# Fitting a minibinder to a polygalacturonase inhibitor

The target is a polygalacturonase inhibitor 2-like protein from the IRL clade of legumes, possibly just one domain of it.

Target sequence: MANWDDYDETETEEPEEASLCLMADTKDKELHYIGSRNRLSGKIPASLANLNLAFLDLSRNALEGDASVFFGSKKETQQIVLGNNKFGFDFGKVGLSKNLEKLDLRNNKIYGTLPEGLTALKFLHKLNVSSNNLCGQIPSLRFDETSYAHNKCLCGSPLPPCKT

Starting binder, 71 residues: MKKRIPISGVLKLKDGREFSSKIAVFEDTDIPEVVKLYFELMEVIAKNNEDDEAVITIKTPDRTYIFRKKN

The two are predicted to dock like this:
């Protein structure tokens, strides 16, 4: 539980709404040179499962543990960007928002299988699960090899067939 | 067609390291509740990095919330 009462809170009512209303304001040039040595680790609190976000970007923060709280079939989330962290959870067991358009999980420690429900996502046009610990047959999707590369034992198109 | 409300969070540690993140919520969302949960995330990260002087900033379209640990 957060120790809300242990902090002095200062609110400014100077609305900077013009700059704050640009949620797609991602034009930053990513100048990264230090972060990999300075581990800002932490686990996602379970209470965040109560959020129904439209967009989430926690990428490149060295977070660890279970991020499944951001998933669920009842959520309306459109984009989940968690790349370049140390998250580990069974991806085969999460539910998926029907509104997903982008799912970027690259460079984590995510394991299990790809959920078959991915094939039902009408709006999904960007998927990247590369560089994780995933296994099993890739669902019938239309993403190329780079979306799946560098996993433990993924198989099936666009990768080589699974073996018996 | 629901509009989306951007919210950003920055945690600054005593040693100069920063954690930053961006989210968006739907327009009918209880913004104060989102701020509470966002603060909860930032505090967990600060505690996990053993920082008791961290500064947490959460920006919404209407307000900027700045949290500093009491002395």

All structures and outcomes here are model predictions, untested by experiment.

The binder lays its second strand along the target's A54 to D57, with backbone hydrogen bonds from K22 and A24. Its helix, including L37, L41, V44 and I45, covers a largely hydrophobic patch around target P45, L48, L51 and L63. At the edge, binder K2 forms a salt bridge with target E76, and binder R4 hydrogen-bonds to target Q78.

Each mutant is compared with the baseline, the best design so far. Changes are always in the binder, and target residues are labelled as such.

## 1. R4K and K70P

With R4K and K70P, predicted affinity is about the same. Lysine, also long and positive, takes over arginine's contact with target A54 and its hydrogen bond to target Q78. Position 70 has no steady partner as lysine and only grazes target E14 as proline. The starting design remains the baseline.

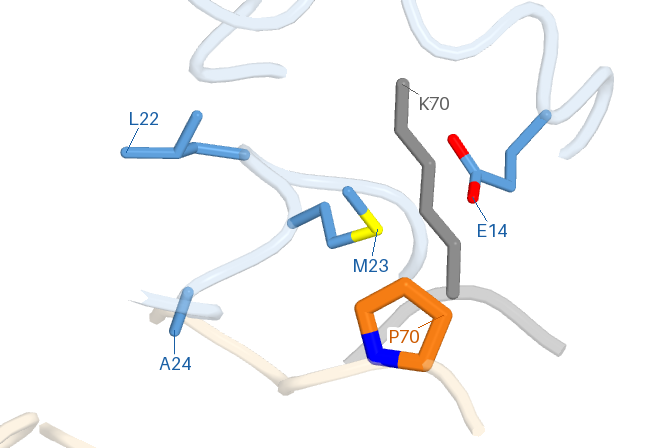
K70P near target E14, L22 and M23, with the old side chain gray, the new one orange and target residues blue. In every panel, a dashed line is a polar contact in that particular model; the description keeps to bonds found in a majority of the models.

## 2. F26H and K47N

Computed binding goes down with F26H and K47N. Histidine gains a hydrogen bond to target E76 but gives up phenylalanine's contact with target L53, while N47 just brushes target N38. A smaller, more polar ring may suit this site less well, though the binder also moves and loses contacts with target L40. Neither change is kept.

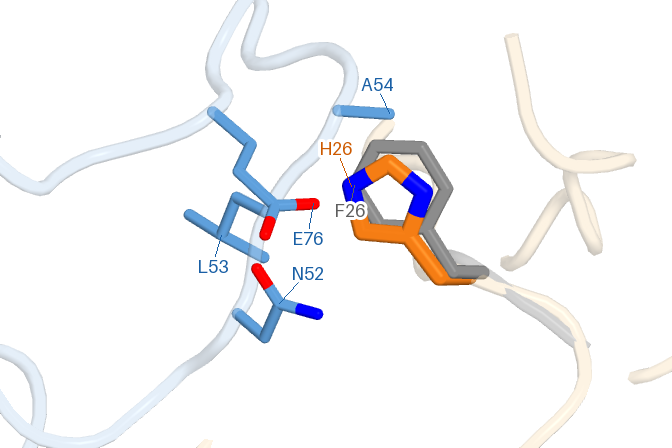
F26H beside target N52, L53, A54 and E76.

## 3. E18I and S21K

Pairing E18I with S21K makes predicted affinity much lower. Serine 21 rests against target L58; lysine instead hydrogen-bonds to target S59 and brings its positive charge close to target R60. Repulsion there could outweigh the new bonds. I18 also loses glutamate's faint contact with target L40, and the pair is dropped.

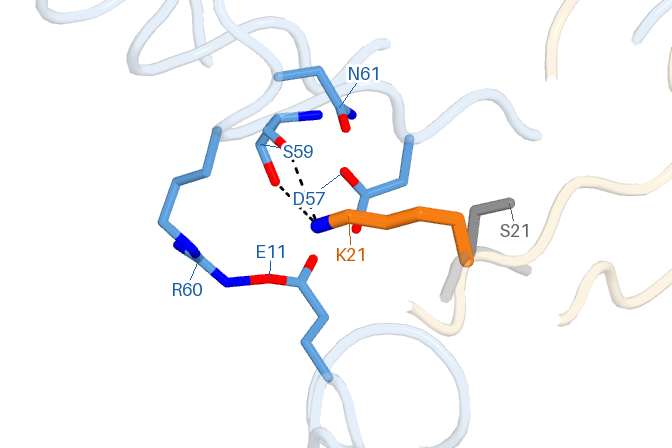
S21K among target D57, S59, R60 and N61.

## 4. R17I and K47H

R17I and K47H leave computed binding roughly level. Isoleucine gives up arginine's contacts with target N38 and L40, and position 47 has no steady partner either way. The contacts of R17 look dispensable, or are offset as binder L41 settles against target L58 and L63. The baseline stands.

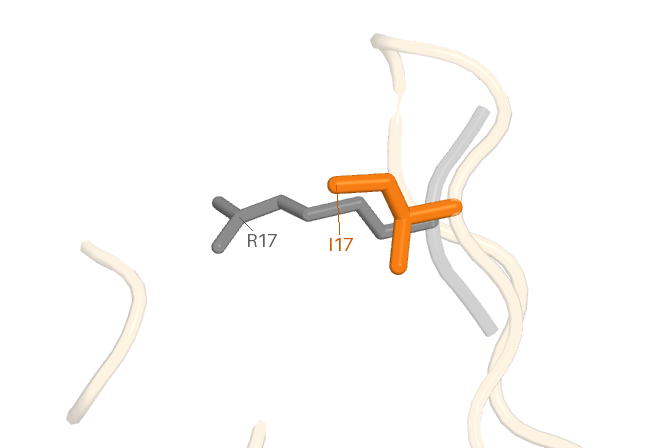
R17I, with no target residue close enough to draw.

## 5. E18L and K22I

Predicted affinity hardly moves with E18L and K22I. L18 reaches target I34, and I22 leans on target F55 while keeping the main-chain pairing with target D57. Backbone bonds can survive a very different side chain, but the added hydrophobic contacts bring no net benefit, so neither change is adopted.

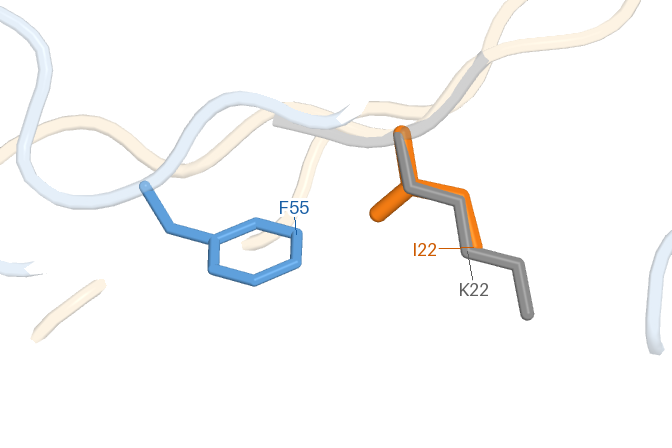
K22I next to target F55.

## 6. V35F and P61W

The mutant carrying V35F and P61W shows little difference in computed binding. Neither position has a steady target contact before or after, so the large aromatic rings apparently find nothing to cover. The starting design stays in place.

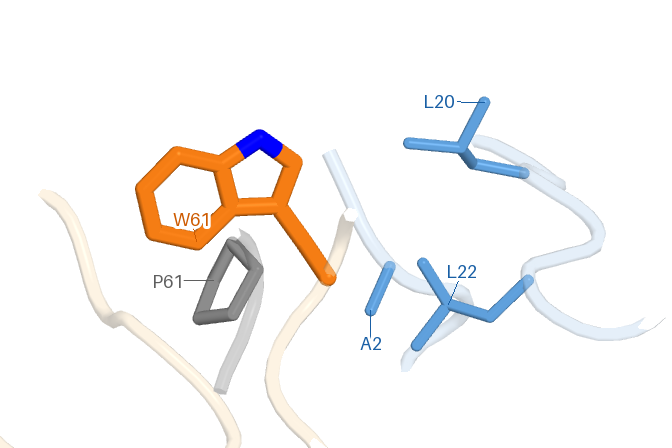
P61W with target A2, L20 and L22.

## 7. L41F and N48E

With L41F and N48E, predicted affinity is much higher. Leucine 41 touches target I44, P45 and L48. Phenylalanine lets go of I44, keeps the other contacts and reaches target L58 and F70, while its backbone hydrogen-bonds to target S47. As the binder resettles, its I23 also meets target L48.

E48 loses asparagine's hydrogen bonds to target S41 but stays against target G42. Better filling of the hydrophobic patch is the likelier explanation, although the changes are not tested separately. Both enter the new baseline.

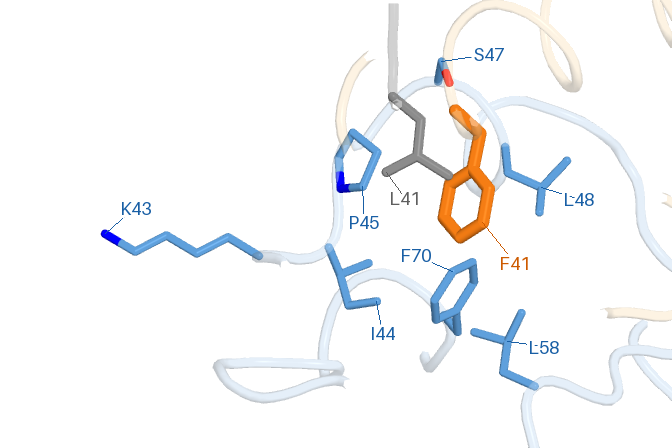
L41F amid target P45, S47, L48, L58 and F70.

## 8. F41Y and K69R

F41Y and K69R bring computed binding down. Tyrosine retains target L48 and L58 and picks up I44, but loses target P45 and F70, perhaps because its hydroxyl is awkward among nonpolar groups. Position 69, previously without a steady partner, now puts a positive charge near target R37. Either could contribute, and the baseline is unchanged.

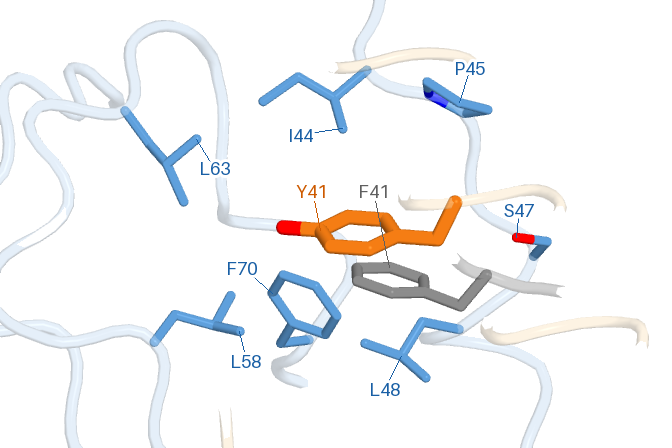
F41Y surrounded by target I44, P45, L48, L58 and F70.

## 9. R4I and V44S

Predicted affinity is lower for R4I with V44S. Isoleucine still touches target A54 but cannot make arginine's hydrogen bond to target Q78. Serine abandons valine's contact with target P45 and only skims target K43, plausibly uncovering the edge of the hydrophobic patch. Both changes are set aside.

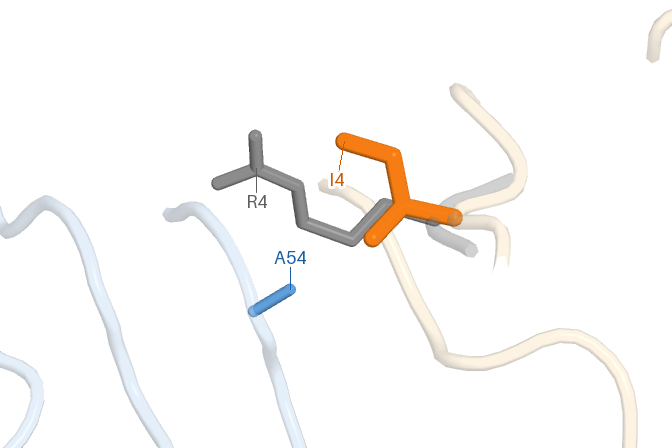
R4I beside target A54.

## 10. E40M and K69Y

Computed binding goes down sharply with E40M and K69Y. Methionine swaps a faint contact with target S47 for one with target L40, and Y69 finds no steady partner. These local contacts do not explain the drop, though binder L37 also slips away from target S47, and binder I23 from target L48. The pair is discarded.

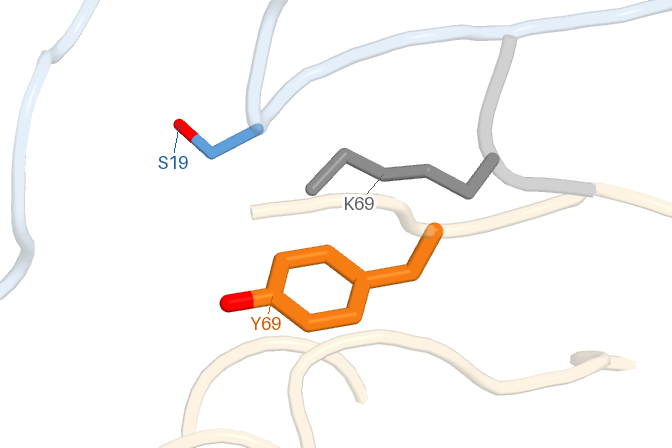
K69Y near target S19.

## 11. Y38L and R68K

Y38L together with R68K gives much lower predicted affinity. Tyrosine 38 lies against target L48 and arginine 68 against target C21, and neither smaller replacement holds a steady contact. With binder I23 also leaving target L48, poorer coverage of that leucine may be part of the cost. Y38 and R68 stay.

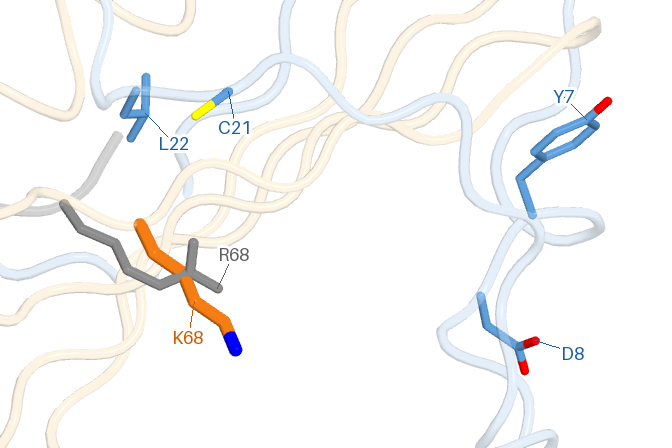
R68K with target Y7, D8, C21 and L22.

## 12. F41Q and E43L

For F41Q and E43L, computed binding goes down steeply. Glutamine keeps only target L48 from the ring's set of partners. L43 gains target Y33 and L40, where glutamate merely brushed target Y7, but this does not rescue the mutant. A polar amide is probably a poor substitute for phenylalanine in so hydrophobic a site, and the baseline holds.

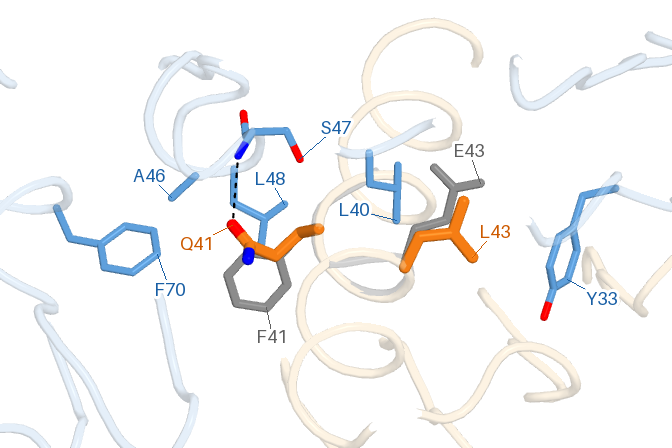
F41Q and E43L with target Y33, L40, S47, L48 and F70.

## 13. V34A and K70E

V34A and K70E make little difference to predicted affinity. Alanine still reaches target L51, so a small side chain seems sufficient there. Reversing the charge at 70 trades a contact with target D6 for a glancing one with target L20. Neither change is carried forward.

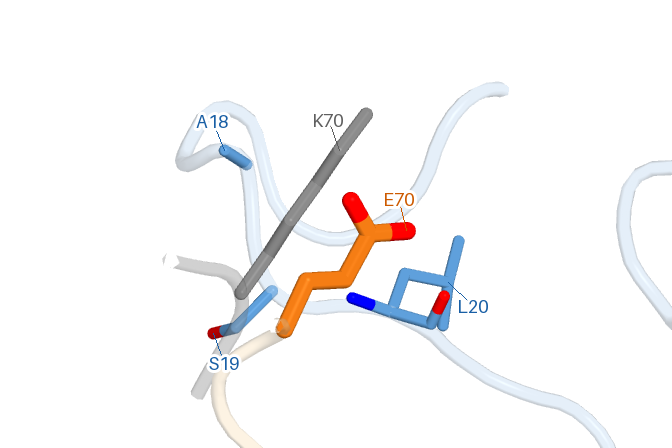
K70E near target A18, S19 and L20.

## 14. S21H and R63N

With S21H and R63N, predicted affinity is far lower. Histidine touches target L58 as serine does, but its bulk may displace the strand, since binder I23 and L37 lose partners on the target. Neutral N63 also forfeits arginine's salt bridge with target E11 and only grazes target D25. The causes cannot be separated, and both changes are dropped.

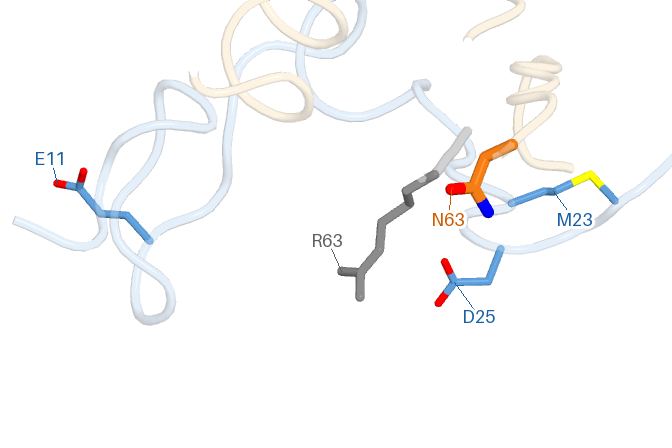
R63N with target E11, M23 and D25.

## 15. F19I and S21E

F19I and S21E send computed binding far down. The model cannot place this binder reliably, so its new contacts are unknown. In the baseline, F19 covers target N61 and L63 while S21 meets target L58. Removing the ring or adding a larger, charged group could each unsettle the strand. The baseline keeps both original residues.

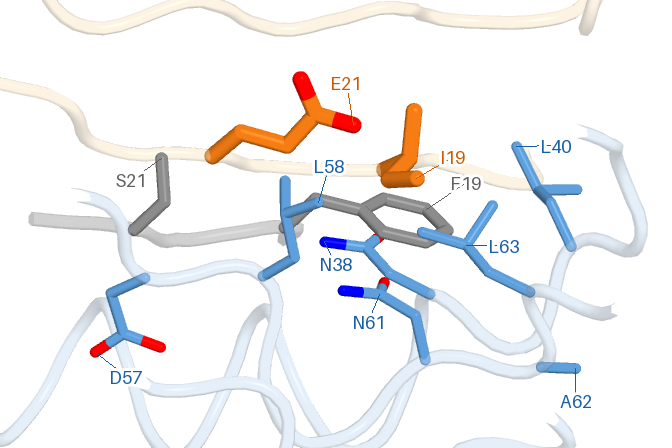
F19I and S21E with target D57, L58, N61 and L63.

## 16. S21L and R68I

Predicted affinity is much lower with S21L and R68I. Leucine keeps the contact with target L58, but binder I23 and Y38 come off target L48. I68 only brushes target C21 and L22, where arginine sat against C21. Positive, aromatic, negative and now aliphatic replacements for S21 all accompany large losses, suggesting limited room, though each comes with a second change. This pair is not kept.

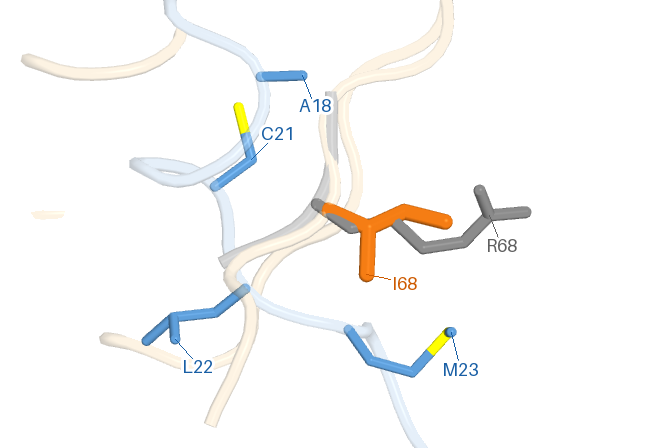
R68I near target A18, C21, L22 and M23.

## 17. E43M and K70N

Computed binding holds about steady with E43M and K70N. M43 loses glutamate's faint contact with target Y7, and N70 loses lysine's contact with target D6, so neither interaction seems important. Tolerance of methionine at 43 also hints that F41Q was the costlier change in mutant 12. The baseline is retained.

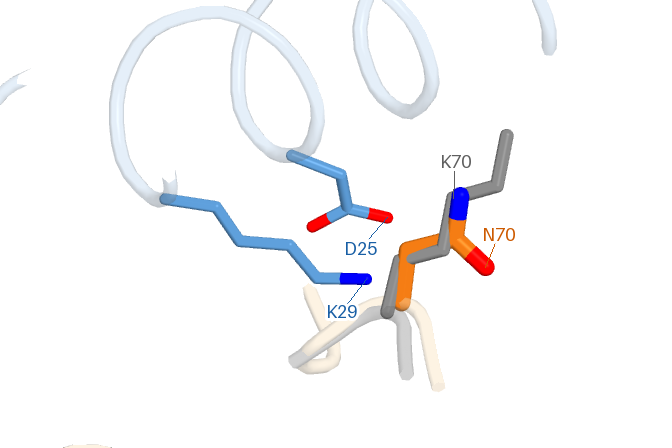
K70N near target D25 and K29.

## 18. N49M and A54F

N49M and A54F leave predicted affinity essentially unchanged. Neither binder position has a steady contact in the baseline; methionine adds none, and phenylalanine only skims target Y33. Binder F39 and F67 leave target Y7 at no apparent net cost. Neither change is adopted.

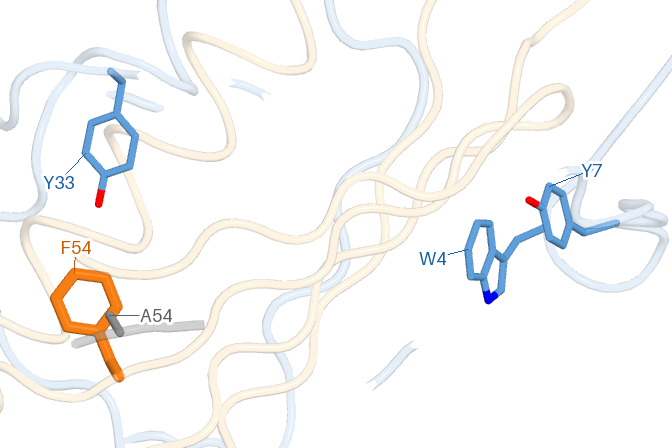
Binder A54F with target W4, Y7 and Y33.

## 19. K2R and R4L

Computed binding goes up with K2R and R4L. Arginine preserves the salt bridge with target E76, while leucine stays against target A54 without the hydrogen bond to target Q78. Arginine's broad charged group may pair better, or leucine may suit the small nonpolar alanine, but the contacts do not settle which. Losing the same hydrogen bond here suggests it was not the main problem in mutant 9. Both changes are kept.

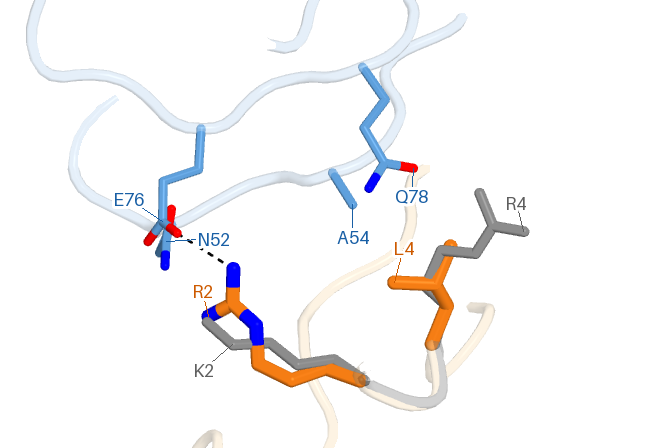
R4L and K2R with target N52, A54, E76 and Q78.

## The resulting design

The best design overall combines K2R, R4L, L41F and N48E, and its predicted affinity is much higher than that of the starting binder.

Final sequence: MRKLIPISGVLKLKDGREFSSKIAVFEDTDIPEVVKLYFEFMEVIAKENEDDEAVITIKTPDRTYIFRKKN

Its interface is modelled with confidence. Here the binder's fourth strand also pairs with target K29, L31 and Y33, and binder R68 forms a salt bridge with target E30. Earlier models give this end of the binder different partners, so these details deserve some caution.

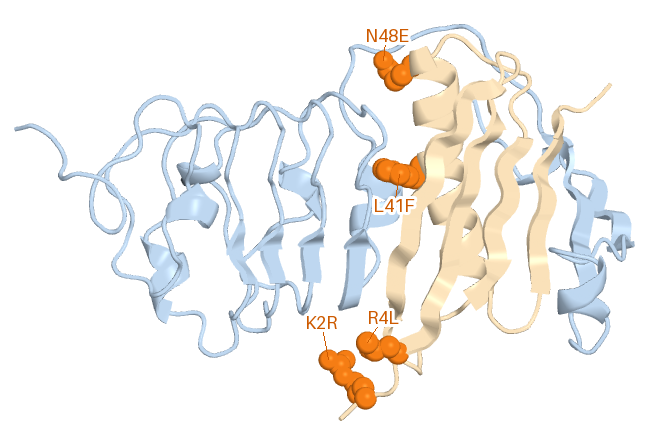
The final complex, with the target pale blue, the binder pale orange and side chains that differ from the start as orange spheres.

## What this target wants

The predictions favor a binder that pairs a strand with target A54 to D57 and covers the hydrophobic patch around target P45, L48, L58 and F70. Phenylalanine is the best-supported choice at binder position 41, with I23, L37, Y38 and V44 supplying nonpolar surface around it. Along the strand, they favor phenylalanine at 19 and 26 and a small serine at 21.

At the edges, the favored residues are a positive side chain at 2 facing target E76, leucine at 4 against target A54, and the original arginines at 63 and 68. Positions 35, 61 and 70 appear tolerant.

Because every change is tested in a pair, these preferences are inferences. They argue against enlarging residue 21, adding polar groups at 41 or 44, placing positive charge near target R37 or R60, and counting on extra hydrophobic bulk away from the central patch to raise predicted affinity.